# Substitutions in a nanobody against uS19

A lone tyrosine, set in a strand, stands out among the charged and polar residues of a site on small ribosomal subunit protein uS19, the target of this nanobody. Every structure and outcome here is a computational prediction about the interface, not a measurement.

Target sequence: MGRSSKKGPYIDPKLKKKIDELNRTGERRVIRTWARDCTIFPEMVGHTIAVHDGRRHVPIYITEQMVGHKLGEFAPTRTYRGHGKDAERTTRRR

Starting nanobody: QVQLVESGGGLVQAGASLRLSCAASGSSSGITIVRMGWYRQAPGKQRELVAAIYSRLDYTNYADSVKGRFTISRDRAKNMVYLQMNSLKPEDTAVYYCNFRYSIGGIGFQSWGQGTQVTVSS

Residues are numbered sequentially along each chain, not by an antibody scheme. Each step modifies the parent sequence, the best design up to that point.

## R35K, Y59R and G106Q

Binder R35 in CDR1 grazes target N23 and V45, Y59 in CDR2 packs on target P42 and E43 and hydrogen-bonds to the latter, and G106 in CDR3 brushes target Y61. What do R35K, Y59R and G106Q do together?

Predicted affinity holds about level, and the parent stays. K35 hydrogen-bonds to N23 and R59 forms a salt bridge with E43, but binder Y54 and L57 leave P42. Gains and losses may cancel.

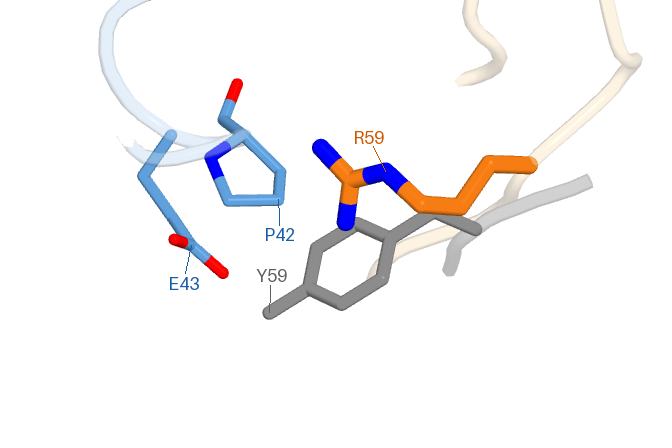
Y59R beside target P42 and E43, with the old side chain gray, the new one orange and target residues blue. Throughout, dashed lines are the polar contacts of just the one model drawn; only those that persist from model to model count as bonds in the text.

## S55K

Binder S55 in CDR2 hydrogen-bonds to target E64 through its backbone. Does S55K matter?

The variant performs about the same in silico and is set aside. Lysine keeps the backbone bond but forms no salt bridge, so its charge apparently goes unused.

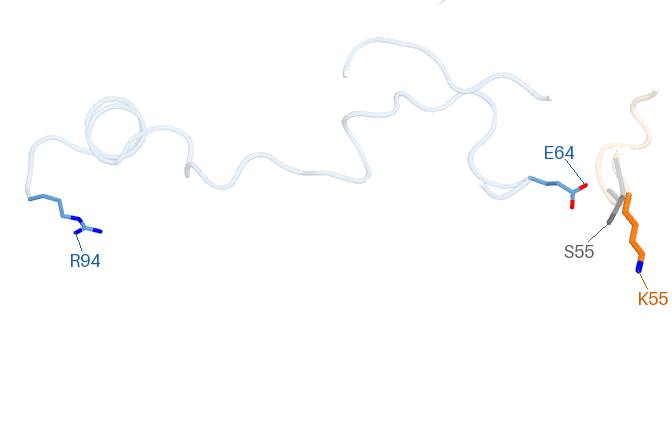
S55K with target E64 and R94.

## G108A

The backbone of binder G108 in CDR3 hydrogen-bonds to target R28. What comes of adding a methyl group with G108A?

The substitution is computed to be unfavorable and is dropped. Alanine keeps the bond and adds packing on target Y61, so the contacts do not explain the result.

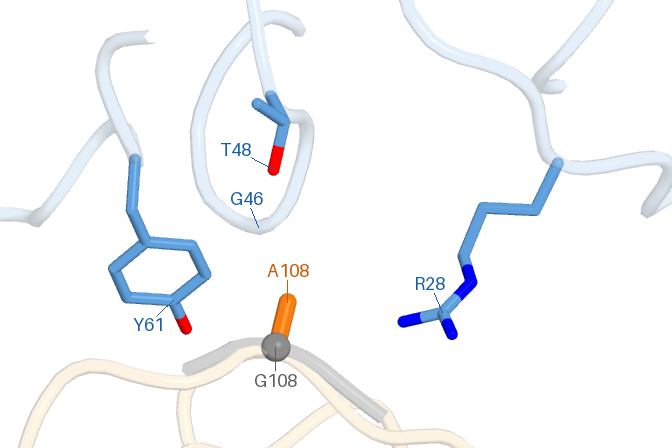
G108A with target R28, G46, T48 and Y61.

## Y54S

Binder Y54 in CDR2 rests on target P42 and V45. How does the much smaller Y54S fare?

Binding is predicted to be essentially unchanged, so tyrosine stays. Serine packs against and hydrogen-bonds to target E64, perhaps offsetting the lost nonpolar contact.

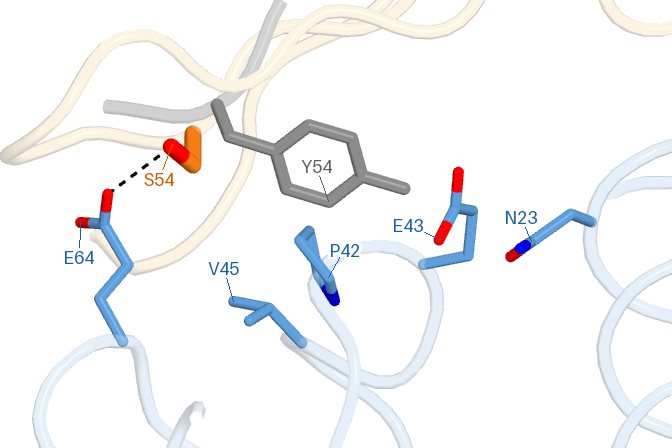
Y54S with target N23, P42, E43, V45 and E64.

## R35Q

Binder R35 makes only glancing contact with target N23 and V45. What happens when R35Q removes its charge?

Predicted affinity decreases, and arginine is retained. Glutamine has no steady target contact. Since lysine was tolerated in combination, a long, positive side chain may be useful here.

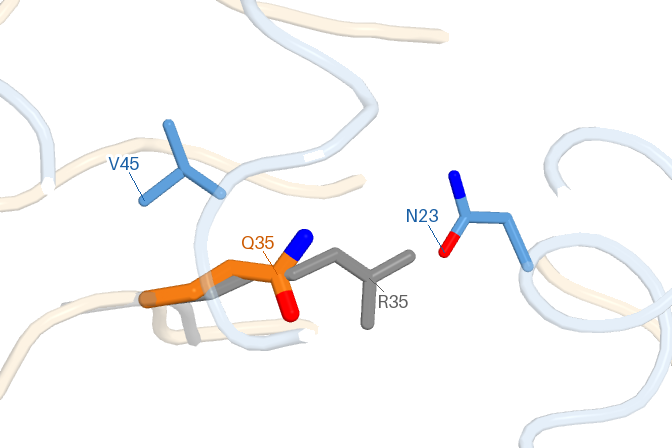
R35Q with target N23 and V45.

## R56Y

Binder R56 in CDR2 lies against target E64 and Q65, with a backbone hydrogen bond to E64. How does the aromatic R56Y compare?

It outperforms the parent in silico and becomes the new parent sequence. Tyrosine keeps the backbone bond and packs on target P42, E64 and V67, while binder L57 leaves P42. The ring probably covers the nonpolar proline and valine better than arginine can.

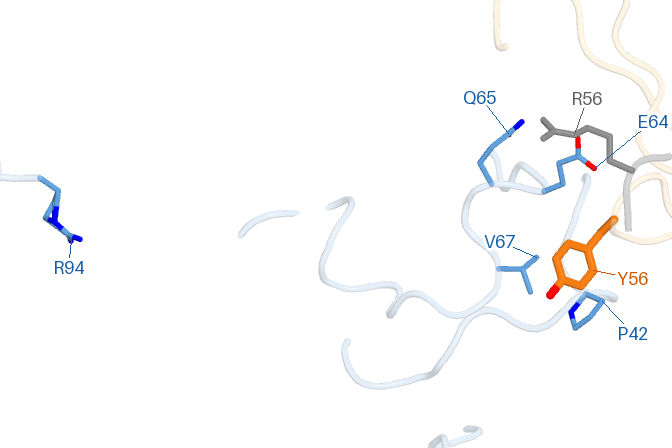
R56Y with target P42, E64, Q65, V67 and R94.

## R35S, Y102F and F109G

Binder R35 grazes target N23, while in CDR3 Y102 and F109 skim target Y61 and R28, respectively. What follows from R35S, Y102F and F109G?

The variant is expected to be a much weaker binder and is discarded. F102 gains a backbone hydrogen bond to Y61, but S35 has no steady contact, and binder Y54 and R101 lose packing on target V45 and H47. Lost charge at 35 or a looser loop from glycine could contribute.

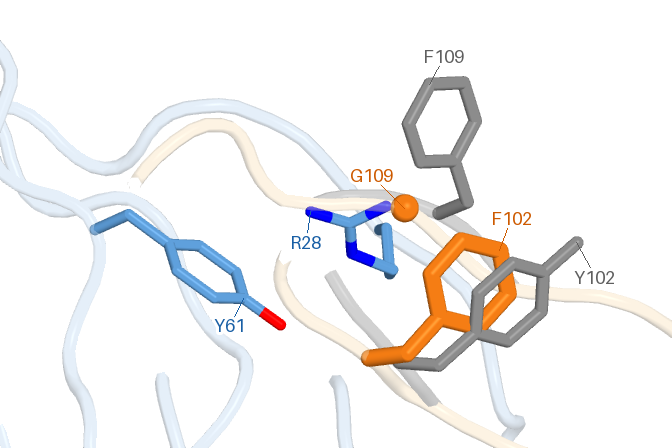
Y102F and F109G with target R28 and Y61.

## R101Y, S103M and Q110W

In binder CDR3, R101 hydrogen-bonds to target N23 and H47, S103 packs on target Y61, and Q110 lies on target R28 while bonding to the target's G26 backbone. How do R101Y, S103M and Q110W affect the interface?

They are predicted to diminish binding sharply, so the parent stands. No reliable binding arrangement emerges. Added bulk and lost polar bonds are plausible causes, but the three effects cannot be separated.

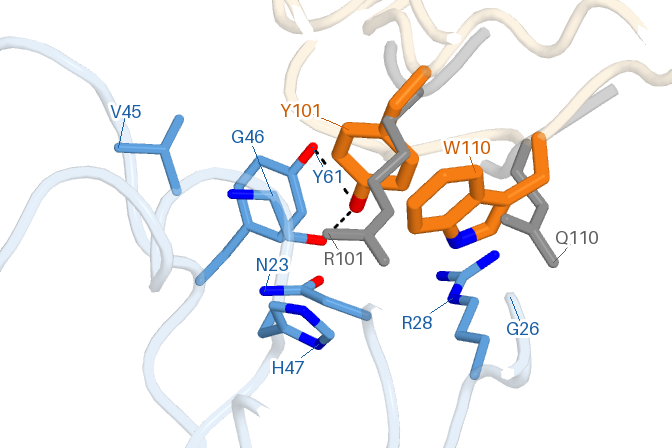
R101Y and Q110W with target N23, G26, R28, H47 and neighbors.

## Y56K, G108S and F109L

Binder Y56 covers target P42, E64 and V67, G108 bonds to target R28, and F109 brushes that arginine. What is the effect of Y56K, G108S and F109L?

Predicted affinity decreases steeply, and none is kept. S108 hydrogen-bonds to R28 and the target's G46 backbone, yet K56 touches only E64. Losing the ring's coverage likely explains part of the drop.

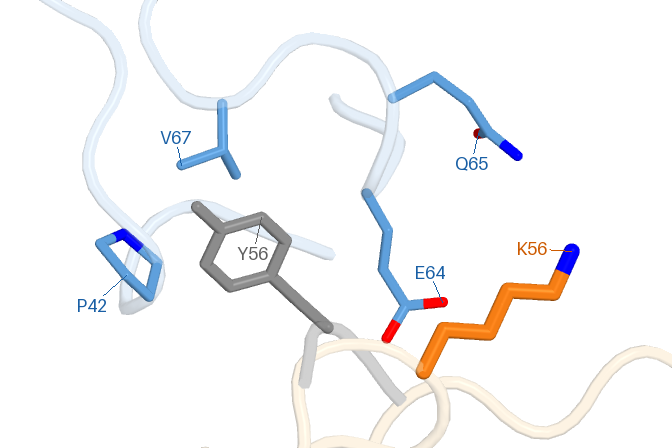
Y56K with target P42, E64, Q65 and V67.

## R35Q, Y59I and G106E

Binder Y59 engages target P42 and E43, while R35 and G106 just reach target N23 and Y61. How do R35Q, Y59I and G106E perform?

The combination is computed to be highly unfavorable and is rejected. Its placement on the target is uncertain. R35Q was already costly alone, and isoleucine's side chain cannot hydrogen-bond to E43, which may compound the loss.

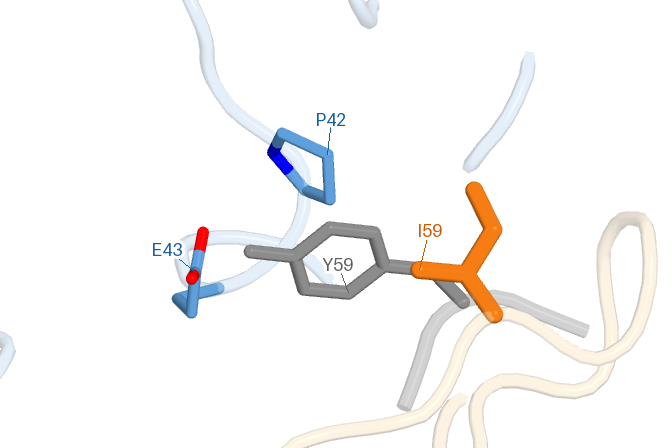
Y59I, with the variant laid onto the earlier design's pose, beside target P42 and E43.

## Y59H, R101L and S103N

Binder Y59 contacts target P42 and E43, R101 bonds to target N23 and H47, and S103 rests on target Y61. Where do Y59H, R101L and S103N lead?

Together they are predicted to boost binding, and all three carry forward. H59 and N103 preserve their predecessors' contacts. L101 only grazes target R28, while binder R35 picks up a hydrogen bond to N23. Removing a positive charge near R28 may help, though no substitution is isolated.

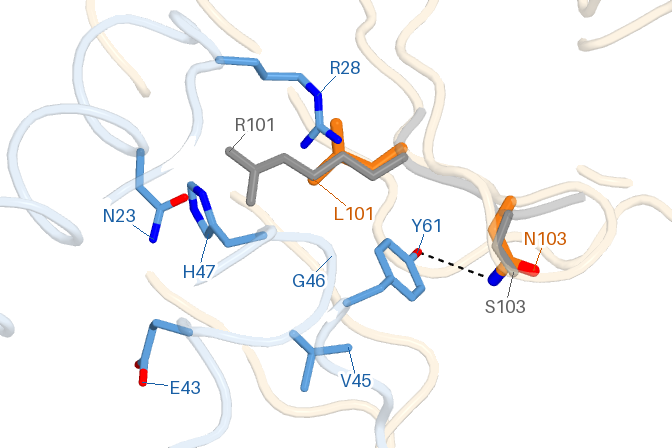
R101L and S103N with target N23, R28, H47, Y61 and neighbors.

## S55K, Y56E and Q110K

Binder S55 hydrogen-bonds to target E64, Y56 spans target P42, E64 and V67, and Q110 engages target G26 and R28. What do the charges of S55K, Y56E and Q110K bring?

This variant underperforms badly in silico and goes no further. It finds no dependable docking position. Repulsion is a possible reason, since E56 would sit near target E64 and K110 near target R28.

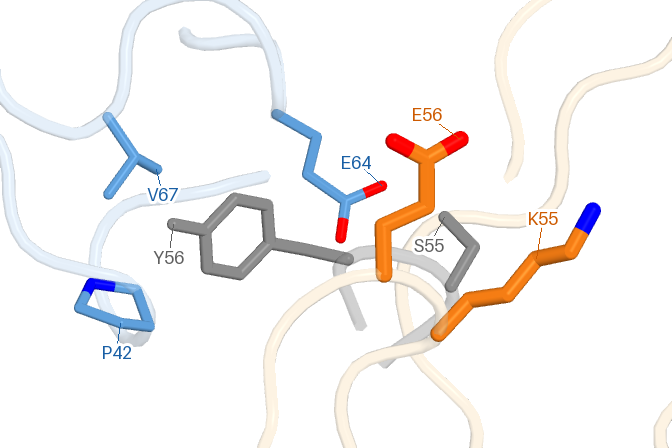
Y56E and S55K with target P42, E64 and V67.

## Y54I, G106D and F109E

Binder Y54 now packs on target E43, with G106 and F109 at the fringes of target Y61 and R28. How does the design respond to Y54I, G106D and F109E?

A far weaker binder is expected, so the parent remains. The complex cannot be modelled with confidence. The two new acids may disturb CDR3, but no contacts are available to confirm this.

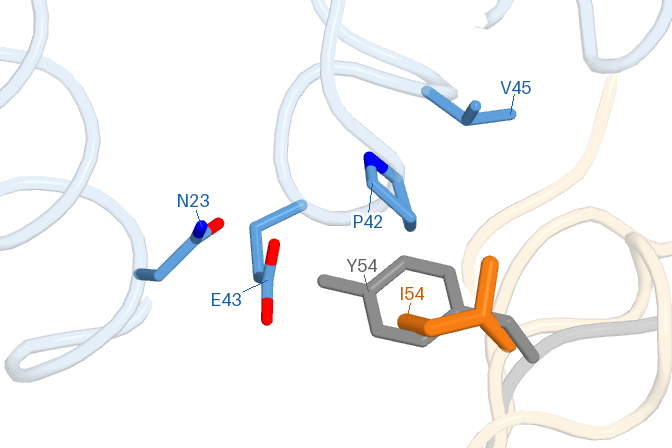
Y54I, with the variant laid onto the earlier design's pose, beside target N23, P42, E43 and V45.

## Y56R

Binder Y56 still lies across target P42, E64 and V67. What does restoring arginine with Y56R do in this background?

The reversal is predicted to diminish binding, and tyrosine stays. Arginine returns to target E64 and Q65, leaving P42 and V67, and binder S55 loses its bond to E64. This supports the idea that the ring's packing matters.

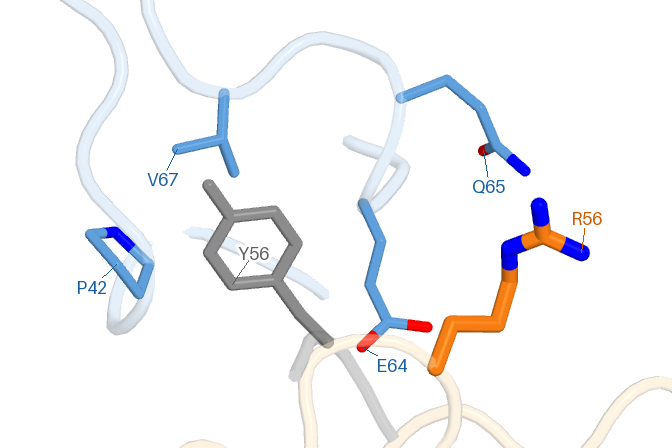
Y56R with target P42, E64, Q65 and V67.

## S55D, Y56R and H59Y

Binder S55 bonds to target E64, Y56 packs there and on target P42 and V67, and H59 engages P42 and target E43. What results from S55D, Y56R and H59Y?

The set underperforms in silico and is not adopted. Y59 matches histidine's contacts, D55 makes no steady contact, and R56 forms a salt bridge with E64. That bridge apparently cannot make up for the combined losses.

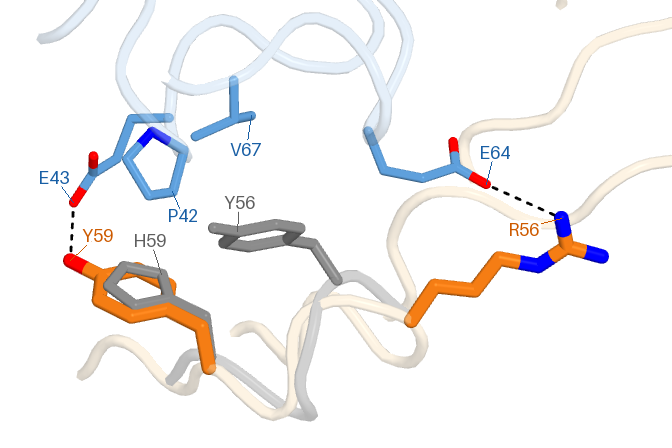
Y56R and H59Y with target P42, E43, E64 and V67.

## S55H, G108P and F109I

Binder S55 bonds to target E64, G108 now skims target R28 and Y61, and F109 grazes R28. How do S55H, G108P and F109I compare?

Predicted affinity increases, making this the parent sequence. H55 both bonds to and packs on E64, P108 packs on Y61, and I109 has no steady contact. Added packing or a stiffer CDR3 could be responsible, and the credit cannot be divided.

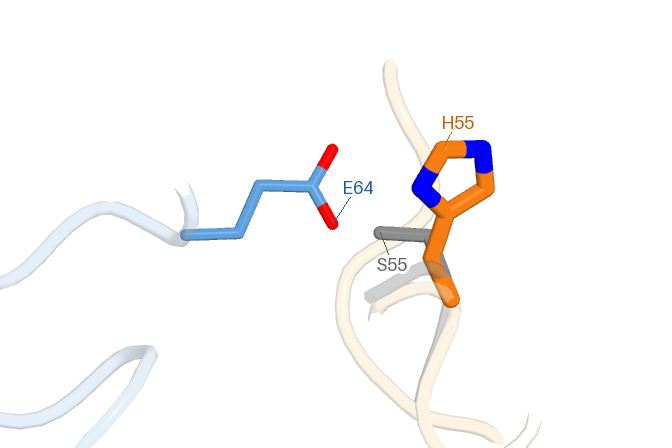
S55H with target E64.

## P108T

Binder P108 sits against target Y61. Does the polar P108T change anything?

The substitution is computed to be roughly neutral, so proline is kept. Threonine hydrogen-bonds to Y61, seemingly an even trade for proline's packing.

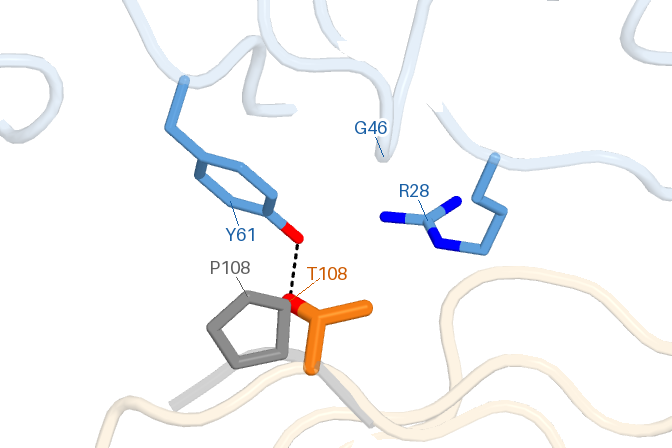
P108T with target R28, G46 and Y61.

## The final design and what the target wants

The best design carries S55H, R56Y, Y59H, R101L, S103N, G108P and F109I. It is expected to be a much stronger binder than the start, and its predicted interface is confident.

Final nanobody: QVQLVESGGGLVQAGASLRLSCAASGSSSGITIVRMGWYRQAPGKQRELVAAIYHYLDHTNYADSVKGRFTISRDRAKNMVYLQMNSLKPEDTAVYYCNFLYNIGGIPIQSWGQGTQVTVSS

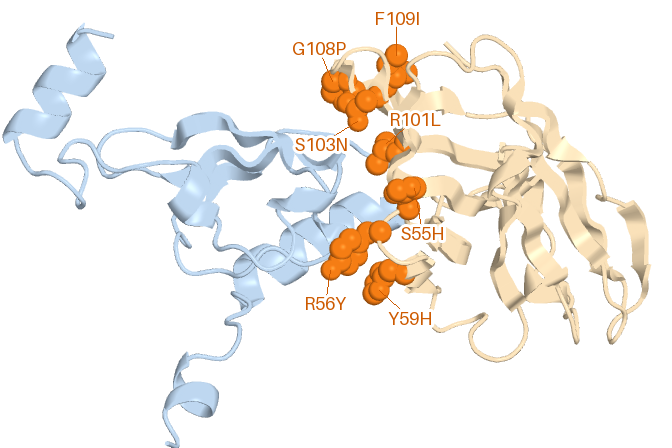
The final complex, with the target pale blue, the binder pale orange and side chains that differ from the start as orange spheres.

The predictions most clearly favor an aromatic ring at binder position 56, where tyrosine covers target P42 and V67 while its backbone bonds to E64. Nearby, they favor hydrogen-bonding side chains at 55 and 59, such as histidine, facing target E64 and E43. Position 35 appears to prefer a positive charge.

In CDR3, leucine at 101 and glutamine at 110 meet target R28, and proline or threonine at 108 suits target Y61. Binder framework residues Y39, L49 and W112, never varied, hold the target stretch from N23 to G26.

The predictions argue against charged residues at 56, glutamine at 35 and alanine at 108. New acids or several bulky residues in CDR3 also look risky, though that evidence comes only from combined substitutions.